An exposed phenylalanine stands out in this site on a sulfotransferase from Alphaproteobacteria. It lies on a helix with an isoleucine and two alanines, forming a nonpolar patch bordered by charged and polar residues. The binder is a helical minibinder of 90 residues. All structures and binding outcomes described here are computed rather than measured.

Target sequence: MSTSPNCSWHRPKRGLRSRSPDRKDASMTTILYILGSTRSGTSALRNAIAGTRYKGYGEGHLVPILSEIIASVRRNGQSGIGANIPGNGLSSLKPDDLIKTLFAGYEAYLADQLKATHIVDKTPTIAPIFAAPDLAAYHSKAKFIHCSRRHLDNIQSKVKKFPDKSLENHAREWTDCHQAWFAARNTLEAQGQDFLEINFYEMAADPAGAAKKIGDYLELDDAEITYVESYLLSQRPQANKDRDLTQFLKLSELPWDDADKRRFVEITSHVGSTLGYGLEHYFQA

Starting binder sequence: MSRERFRRSSDSFLDFLKERYRLSDDEADELADRLADEFADEPSERILSEFALGFMRGVATGNYRPPADLSGENRRLYRRFVRFVQRFVR

Computed backbone of the complex, before any changes:
Amino acid sequence: MSTSPNCSWHRPKRGLRSRSPDRKDASMTTILYILGSTRSGTSALRNAIAGTRYKGYGEGHLVPILSEIIASVRRNGQSGIGANIPGNGLSSLKPDDLIKTLFAGYEAYLADQLKATHIVDKTPTIAPIFAAPDLAAYHSKAKFIHCSRRHLDNIQSKVKKFPDKSLENHAREWTDCHQAWFAARNTLEAQGQDFLEINFYEMAADPAGAAKKIGDYLELDDAEITYVESYLLSQRPQANKDRDLTQFLKLSELPWDDADKRRFVEITSHVGSTLGYGLEHYFQA
Amino acid sequence: MSRERFRRSSDSFLDFLKERYRLSDDEADELADRLADEFADEPSERILSEFALGFMRGVATGNYRPPADLSGENRRLYRRFVRFVQRFVR
């Protein structure tokens, strides 16, 4: 039998597919999670995607609820009366199937509220990053885009946007979010789950290329890809009205004192090096 | 490390806990003080940041097992750190 990859899931004969597919759970709702630390381009990306078949709120912040559902089922399945006595609820049910069923209800509710079959969730905190492997396992169809931005640029933006937090606080948040992503990415790869990684500078320097990558991953049509490109083009001056987005900011150019610059390097450098940002990006030679 | 250093290096973690568990400013300050009493002298600041990261993963996933790269006393201290924070935020 020739097993061309393009033909495997469609049989011409309707009678031979006698079992009912699970159409409500598997085929109707796709959820995209936009992941990344704040100030990494997640808002521009979310807004571009929300102009396509994908719909969503400005920021979701719903993953903590989903995390509690998972944790509660796992916890009670290990040590509760319902789990330890034959014939009781959790001893009789498959925990993963219960969680998937609850996630299907969540998906159906969001799809109804947003009037969409494609949902985008942007929650630029660490929790959805850590949760991504579970989200992939329990949603009917999950997609993930991780946005990154160089530590110096991200943290400078954080200091400007959120002046009530210290530079050290911002540096730790950036570092922790990327470490969380490295761990989640390894697990997603082991699960066979696809994801897209995109950096801030790709979107700024090559909006057409970024839109094609996003569109190919999200299976967008040509009109939607054109919309994403046009949106990203419109945001380039607004994304950094104080500095050219293609110019690398150097640590020596910042009005931070030497102690703050040292703490920045101490906190961020190991992740920065992993991302390919060596010391030559920080200091004059 | 000093208690002031400990508090400053823990600010991001304490912010996470405040949001997740709806802690008041007073409750977060109390947690910071108790954590410093218990952990400021051991382990190092870098290892404490790994403990915080592991806890945040635990909140997000339900998996509080020690990170695989922790060894020896740091795995035992991590388990104590997790229990300590969990009892406080319960």
């Amino acid at each position: 039998m020739s097993t061309s990859p393009n033909c495997s899931w469609h049989r011409p004969k309707r009678g031979l597919r006698s079992r009912s597919p699970d159409r409500k759970d598997a085929s109707m709702t796709t959820i995209l999670y936009i992941l990344g630390s704040t100030r990494s381009g997640t808002s521009a990306l979310r807004n571009a995607i929300a102009g396509t078949r994908y719909k969503g709120y400005g920021e979701g912040h719903l993953v903590p609820i989903l995390s509690e559902i998972i944790a509660s089922v796992r916890r009670n399945g290990q040590s509760g009366i319902g789990a330890n006595i034959p014939g009781n609820g959790l001893s009789s049910l498959k925990p993963d199937d219960l969680i998937k069923t609850l996630f299907a209800g969540y998906e159906a509710y969001l799809a109804d509220q947003l009037k969409a079959t494609h949902i985008v969730d942007k929650t630029p905190t660490i929790a959805p990053i850590f949760a991504a492997p579970d989200l992939a396992a329990y949603h009917s169809k999950a997609k993930f885009i991780h946005c990154s931005r160089r530590h110096l640029d991200n943290i400078q933006s954080k200091v400007k946007k959120f002046p009530d937090k210290s530079l050290e606080n911002h540096a730790r948040e950036w570092t922790d979010c990327h470490q969380a992503w490295f761990a989640a990415r390894n697990t997603l790869e082991a699960q066979g789950q696809d994801f897209l990684e995109i950096n801030f500078y790709e979107m700024a320097a090559d909006p057409a290329g970024a839109a094609k990558k996003i569109g190919d991953y999200l299976e967008l049509d040509d009109a939607e890809i054109t919309y994403v490109e046009s949106y990203l083009l419109s945001q380039r001056p607004q994304a950094n009205k104080d500095r050219d987005l293609t110019q690398f900011l150097k640590l020596s150019e910042l009005p931070w004192d030497d102690a703050d610059k040292r703490r920045f390097v101490e906190i961020t450098s190991h992740v920065g090096s992993t991302l390919g940002y060596g010391l030559e990006h920080y200091f004059q030679a | 490390m000093s208690r002031e250093r400990f508090r400053r290096s823990s600010d991001s973690f304490l912010d996470f806990l405040k949001e997740r568990y709806r802690l008041s400013d007073d409750e977060a300050d109390e947690l910071a003080d108790r954590l410093a009493d218990e952990f400021a002298d051991e382990p190092s600041e870098r290892i404490l940041s790994e403990f915080a990261l592991g806890f945040m993963r635990g909140v997000a996933t339900g998996n509080y097992r020690p990170p695989a790269d922790l060894s020896g006393e740091n795995r035992r201290l991590y388990r104590r750190f997790v229990r300590f924070v969990q009892r406080f935020v319960r």

In the starting model, binder helix 3 lies across that phenylalanine, F130, while helix 1 runs past the target's E168, N169 and R172. Each round makes one change to the reference, meaning the best design so far, and is judged against it.

## Round 1: E45M

E45M, in binder helix 3, is predicted to impair binding severely. The original glutamate forms a salt bridge with target R263, although it also sits near the like charge of target E168. Methionine removes both the attraction and the repulsion, and the variant cannot be placed reliably on the target. The salt bridge appears to matter more than the repulsion.

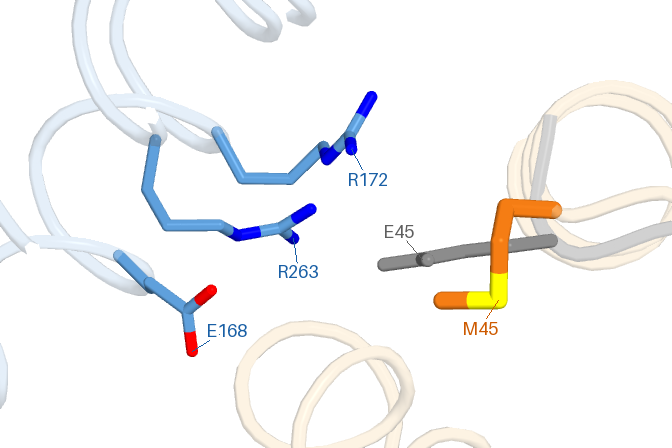
E45M near target E168, R172 and R263, with the old side chain in gray, the new one in orange and target residues in blue. Here and below, any dashes link polar atoms that lie close in one sampled model; some don't hold up in repeat predictions, and the text doesn't count them.

## Round 2: R8T

With R8T, in helix 1, predicted affinity decreases sharply. Arginine pairs with target E168, whereas the threonine variant yields no trustworthy model of the complex. A short, neutral side chain cannot replace that ion pair, which may help to position the helix.

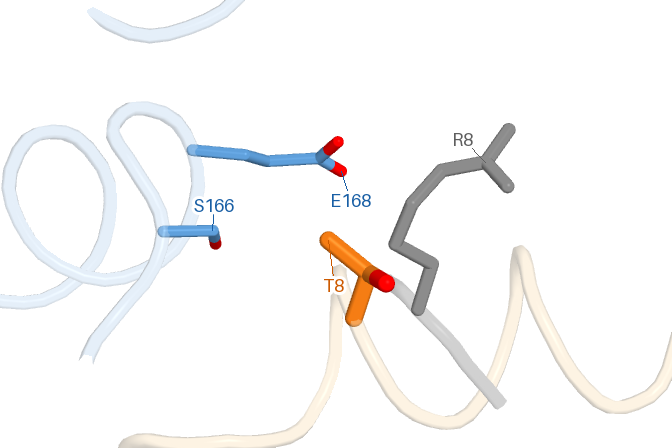
R8T beside target S166 and E168.

## Round 3: F16M

The F16M variant is expected to be a much weaker binder. F16, in helix 1, rests against target I126, and with methionine the binding geometry becomes uncertain. Both side chains are nonpolar, so the size and rigidity of the ring are probably what suit this spot. The starting design remains the reference.

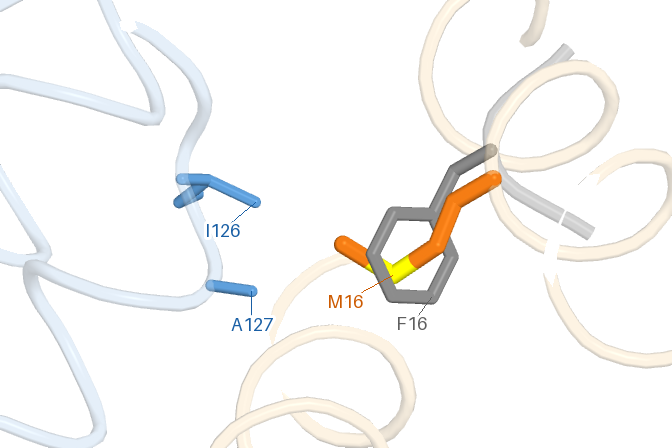
F16M laid onto the earlier design's pose, with target I126 and A127.

## Round 4: A60V

A60V, in helix 3, is predicted to improve binding. Alanine touches target A127 and makes a backbone hydrogen bond to target S67. Valine no longer shows that bond but contacts A127, F130 and A131, suggesting that its extra methyl groups fill out the nonpolar patch. Elsewhere, binder R5 gains a salt bridge with target E266, and binder L53 loses contact with F130. The change is carried forward.

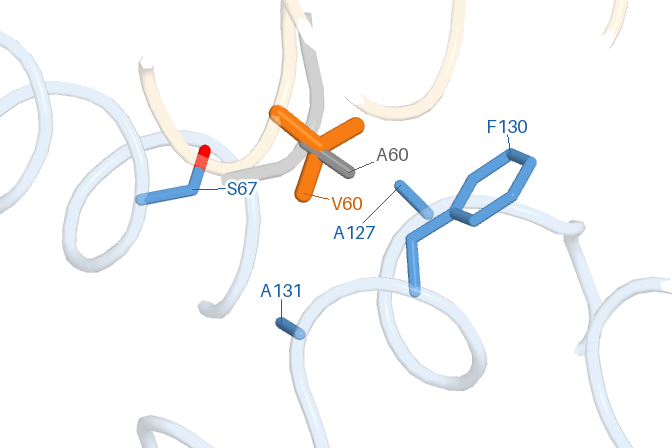
A60V among target S67, A127, F130 and A131.

## Round 5: R57K

Predicted affinity decreases with R57K, in helix 3. Arginine and lysine both lie against target F130, so the contacts do not explain the difference. The flat guanidinium group may suit an aromatic ring better than lysine's amine does.

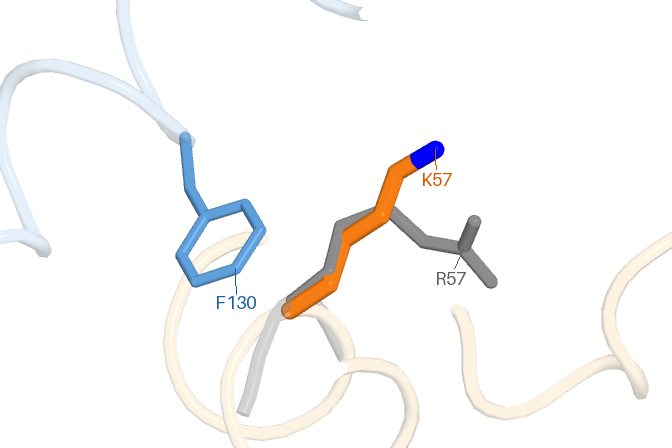
R57K next to target F130.

## Round 6: D15S

D15S, in helix 1, is predicted to be harmful. In the reference, aspartate forms a salt bridge with target K165 and a hydrogen bond to target N169. Serine only grazes N169. Binder D11 picks up a hydrogen bond to N169 and L53 returns to target F130, but these apparently do not make up for the missing carboxylate.

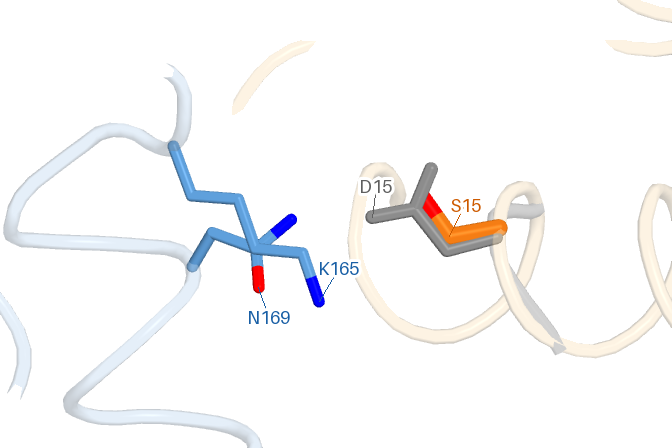
D15S with target K165 and N169.

## Round 7: T61L

T61L, in helix 3, is expected to give a weaker binder. The backbone hydrogen bond to target R74 survives, and binder L53 regains contact with target F130, so no lost interaction accounts for the result. Leucine adds no steady contact of its own and may be less suited than the small, polar threonine to this edge of the patch.

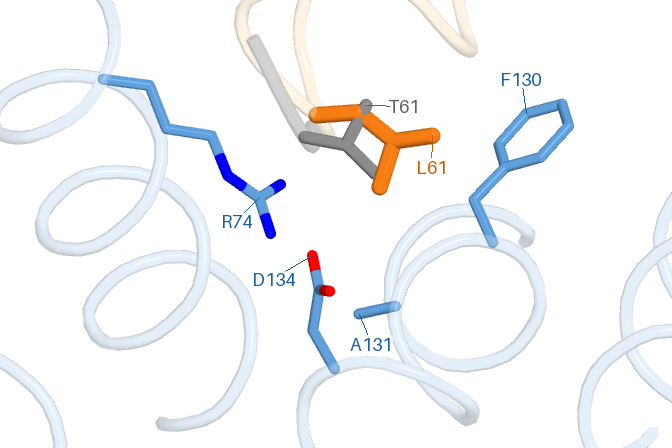
T61L near target R74, F130, A131 and D134.

## Round 8: A52Q

With A52Q, in helix 3, predicted affinity increases. Neither alanine nor glutamine makes a persistent contact with the target, which leaves the gain unexplained. An indirect effect on the binder's own helix is possible. Q52 joins V60 in the reference.

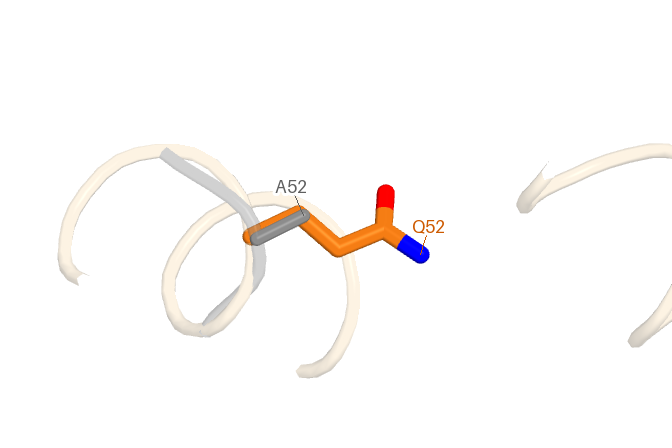
A52Q, with no target residue close enough to be drawn.

## Round 9: Y64F

Y64F, in a binder loop, is predicted to be harmless, leaving binding about the same. Neither ring engages the target steadily, which is consistent with the hydroxyl being dispensable. Binder L53 again meets target F130, without evident benefit. The reference keeps tyrosine.

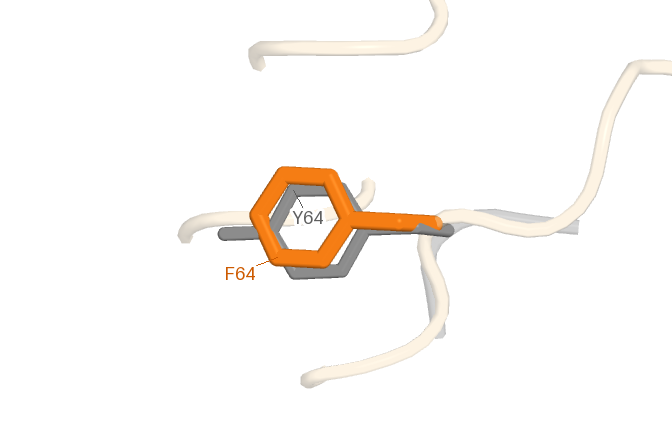
Y64F, with no target residue within drawing distance.

## Round 10: D15V

D15V is predicted to impair binding. Valine gives up the salt bridge with target K165 and the hydrogen bond to target N169, keeping only a glancing contact with the latter. Binder D11 once more bonds to N169. Since a polar and a nonpolar replacement both fall short, the carboxylate is the likely asset at this helix 1 position.

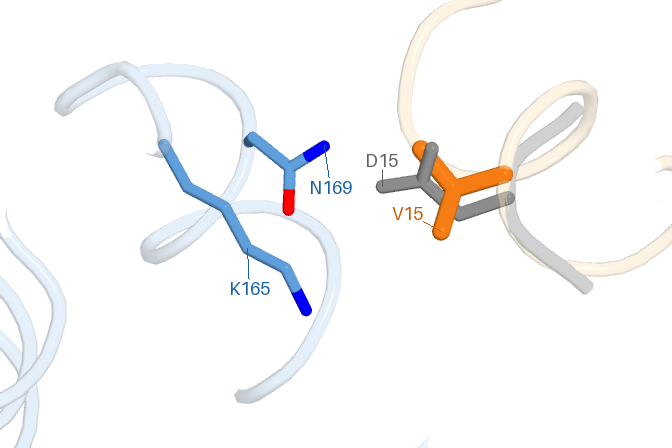
D15V with target K165 and N169.

## Round 11: V60H

Predicted affinity decreases steeply with V60H. Histidine still contacts target A127 and F130 but loses A131. Binder L53 and T61 gain contact with F130, while in helix 1, D15 loses its hydrogen bond to target N169 and F16 leaves target I126. The larger, more polar ring probably fits the patch poorly and shifts the binder enough to disturb both helices.

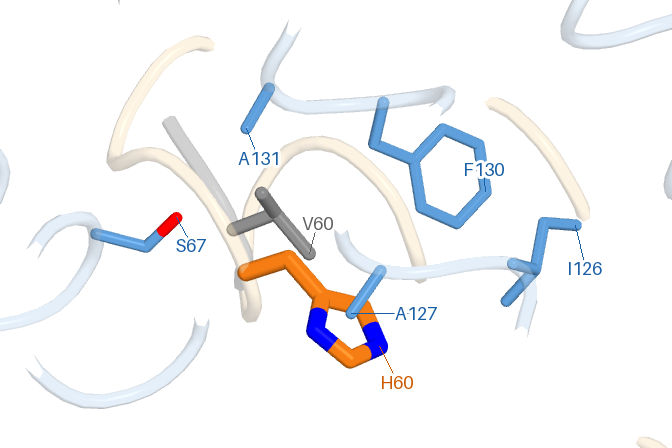
V60H among target S67, I126, A127, F130 and A131.

## Round 12: M56V

M56V, in helix 3, is expected to make a far weaker binder. Methionine lies against target F130 in the reference. Valine touches both I126 and F130, and binder L53 and T61 also reach F130, so the contacts alone do not explain the drop. A short, branched side chain may fill the space less well, and valine is generally less favorable in a helix.

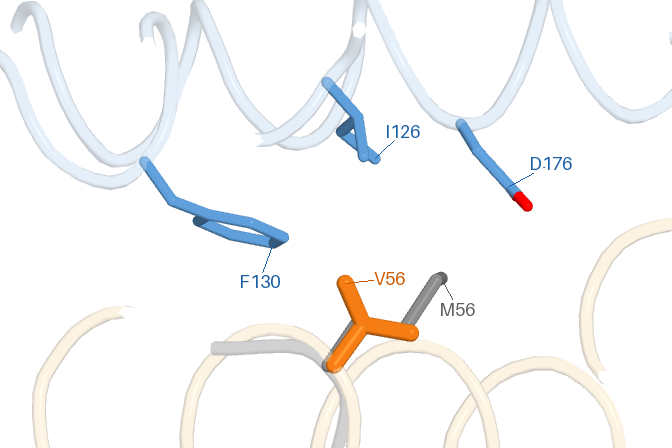
M56V beside target I126, F130 and D176.

## Round 13: L53V

L53V, also in helix 3, is predicted to be very harmful. Leucine contacts target D176 and Q179, whereas valine keeps D176, loses Q179 and touches F130. The shorter reach may be responsible, perhaps together with valine's lower helix propensity.

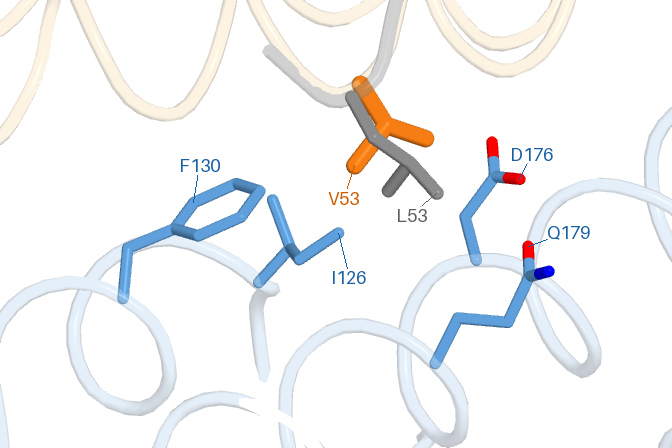
L53V near target I126, F130, D176 and Q179.

## Round 14: S9K

S9K, in helix 1, is predicted to impair binding greatly. Serine makes a backbone hydrogen bond with target E168. Lysine loses it and puts a positive charge near target R172, and the salt bridge between binder E45 and target R263 disappears. Repulsion and added bulk plausibly disrupt this cluster of charges.

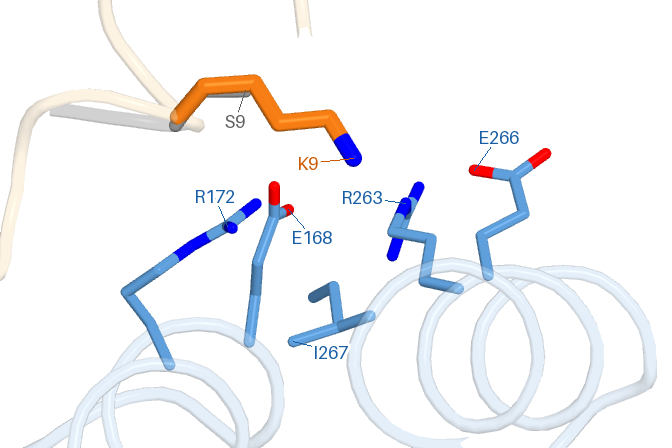
S9K among target E168, R172, R263, E266 and I267.

## Round 15: S12Y

The S12Y variant is expected to be a stronger binder. From helix 1, serine touches only target R172, while tyrosine extends across R172, E173 and D176. Binder L53 and T61 also gain contact with target F130. Tyrosine likely suits this charged surface because its ring can cover the carbon portions of the side chains while its hydroxyl tolerates polar surroundings. Y12 enters the reference alongside Q52 and V60.

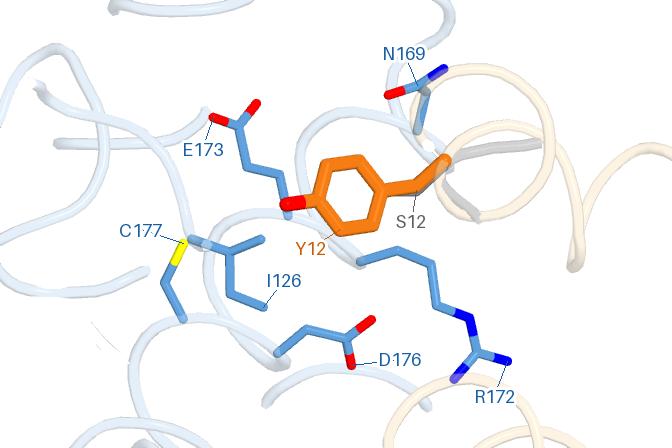
S12Y with nearby target residues, including R172, E173 and D176.

## Round 16: E45R

With E45R, predicted affinity decreases markedly. Arginine escapes the repulsion from target E168 and pairs with target E266, but gives up the salt bridge with target R263. Binder R8 now lies close to the like charge of R263, and binder Q52 gains a hydrogen bond to target R172. Together with E45M, this suggests that an acidic partner for R263 is important and that a different ion pair does not substitute for it.

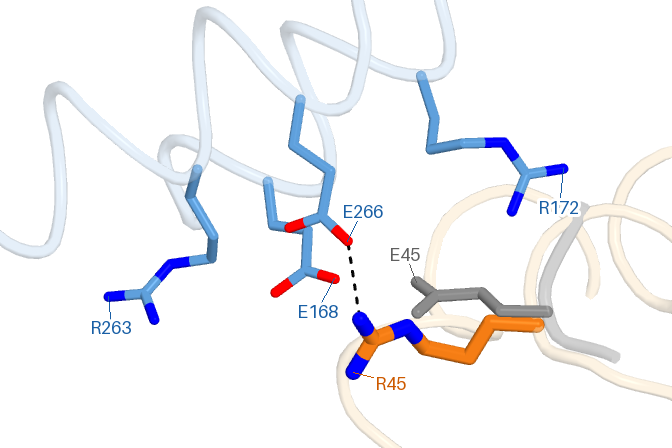
E45R among target E168, R172, R263 and E266.

## Round 17: Y12A

Y12A is predicted to be strongly harmful. Alanine keeps contact with target R172 but cannot reach E173 or D176, and binder T61 loses target F130. Binder D15 gains a salt bridge with target K165 but also sits near the negative charge of E173. The result supports the inference that the broad coverage of tyrosine is valuable, and Y12 stays.

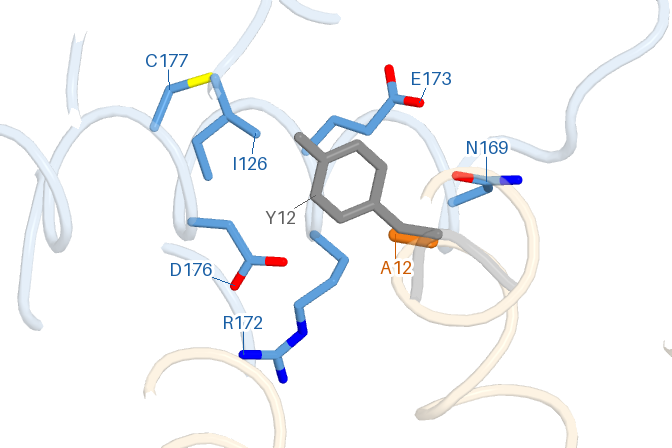
Y12A with nearby target residues, including R172, E173 and D176.

## The final design and what the predictions favor

Final binder sequence: MSRERFRRSSDYFLDFLKERYRLSDDEADELADRLADEFADEPSERILSEFQLGFMRGVVTGNYRPPADLSGENRRLYRRFVRFVQRFVR

The best design is S12Y/A52Q/A60V. It is expected to be a much stronger binder than the starting design, and its interface is modelled with confidence.

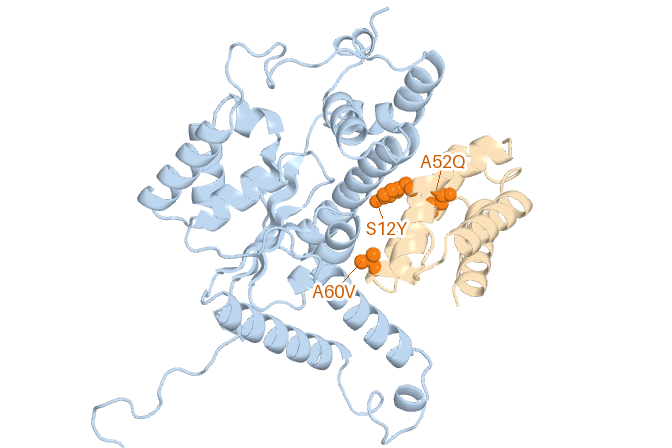
The final complex, with the target in pale blue, the binder in pale orange and the side chains of S12Y/A52Q/A60V as orange spheres.

Around the target's nonpolar patch, the predictions favor closely matched shapes. Binder position 60 does best with a compact valine against target A127, F130 and A131. The long side chains of binder M56 and R57 cover F130, the ring of F16 meets target I126, and L53 reaches target D176 and Q179. Threonine is preferred to leucine at binder position 61.

On the charged surface, the predictions favor a broad tyrosine at binder position 12 and complementary charges around it: binder R8 for target E168, binder E45 for target R263, and binder D15 near target K165 and N169. A small serine is preferred at position 9. Glutamine is favored at position 52, for reasons the contacts do not reveal.

The predictions argue against removing or reversing those charges, placing a lysine near target R172, putting a bulky polar ring at position 60, or shortening the side chains at positions 12, 53 and 56. Added contact with target F130 is not enough by itself, since it also appears in several variants predicted to bind more weakly.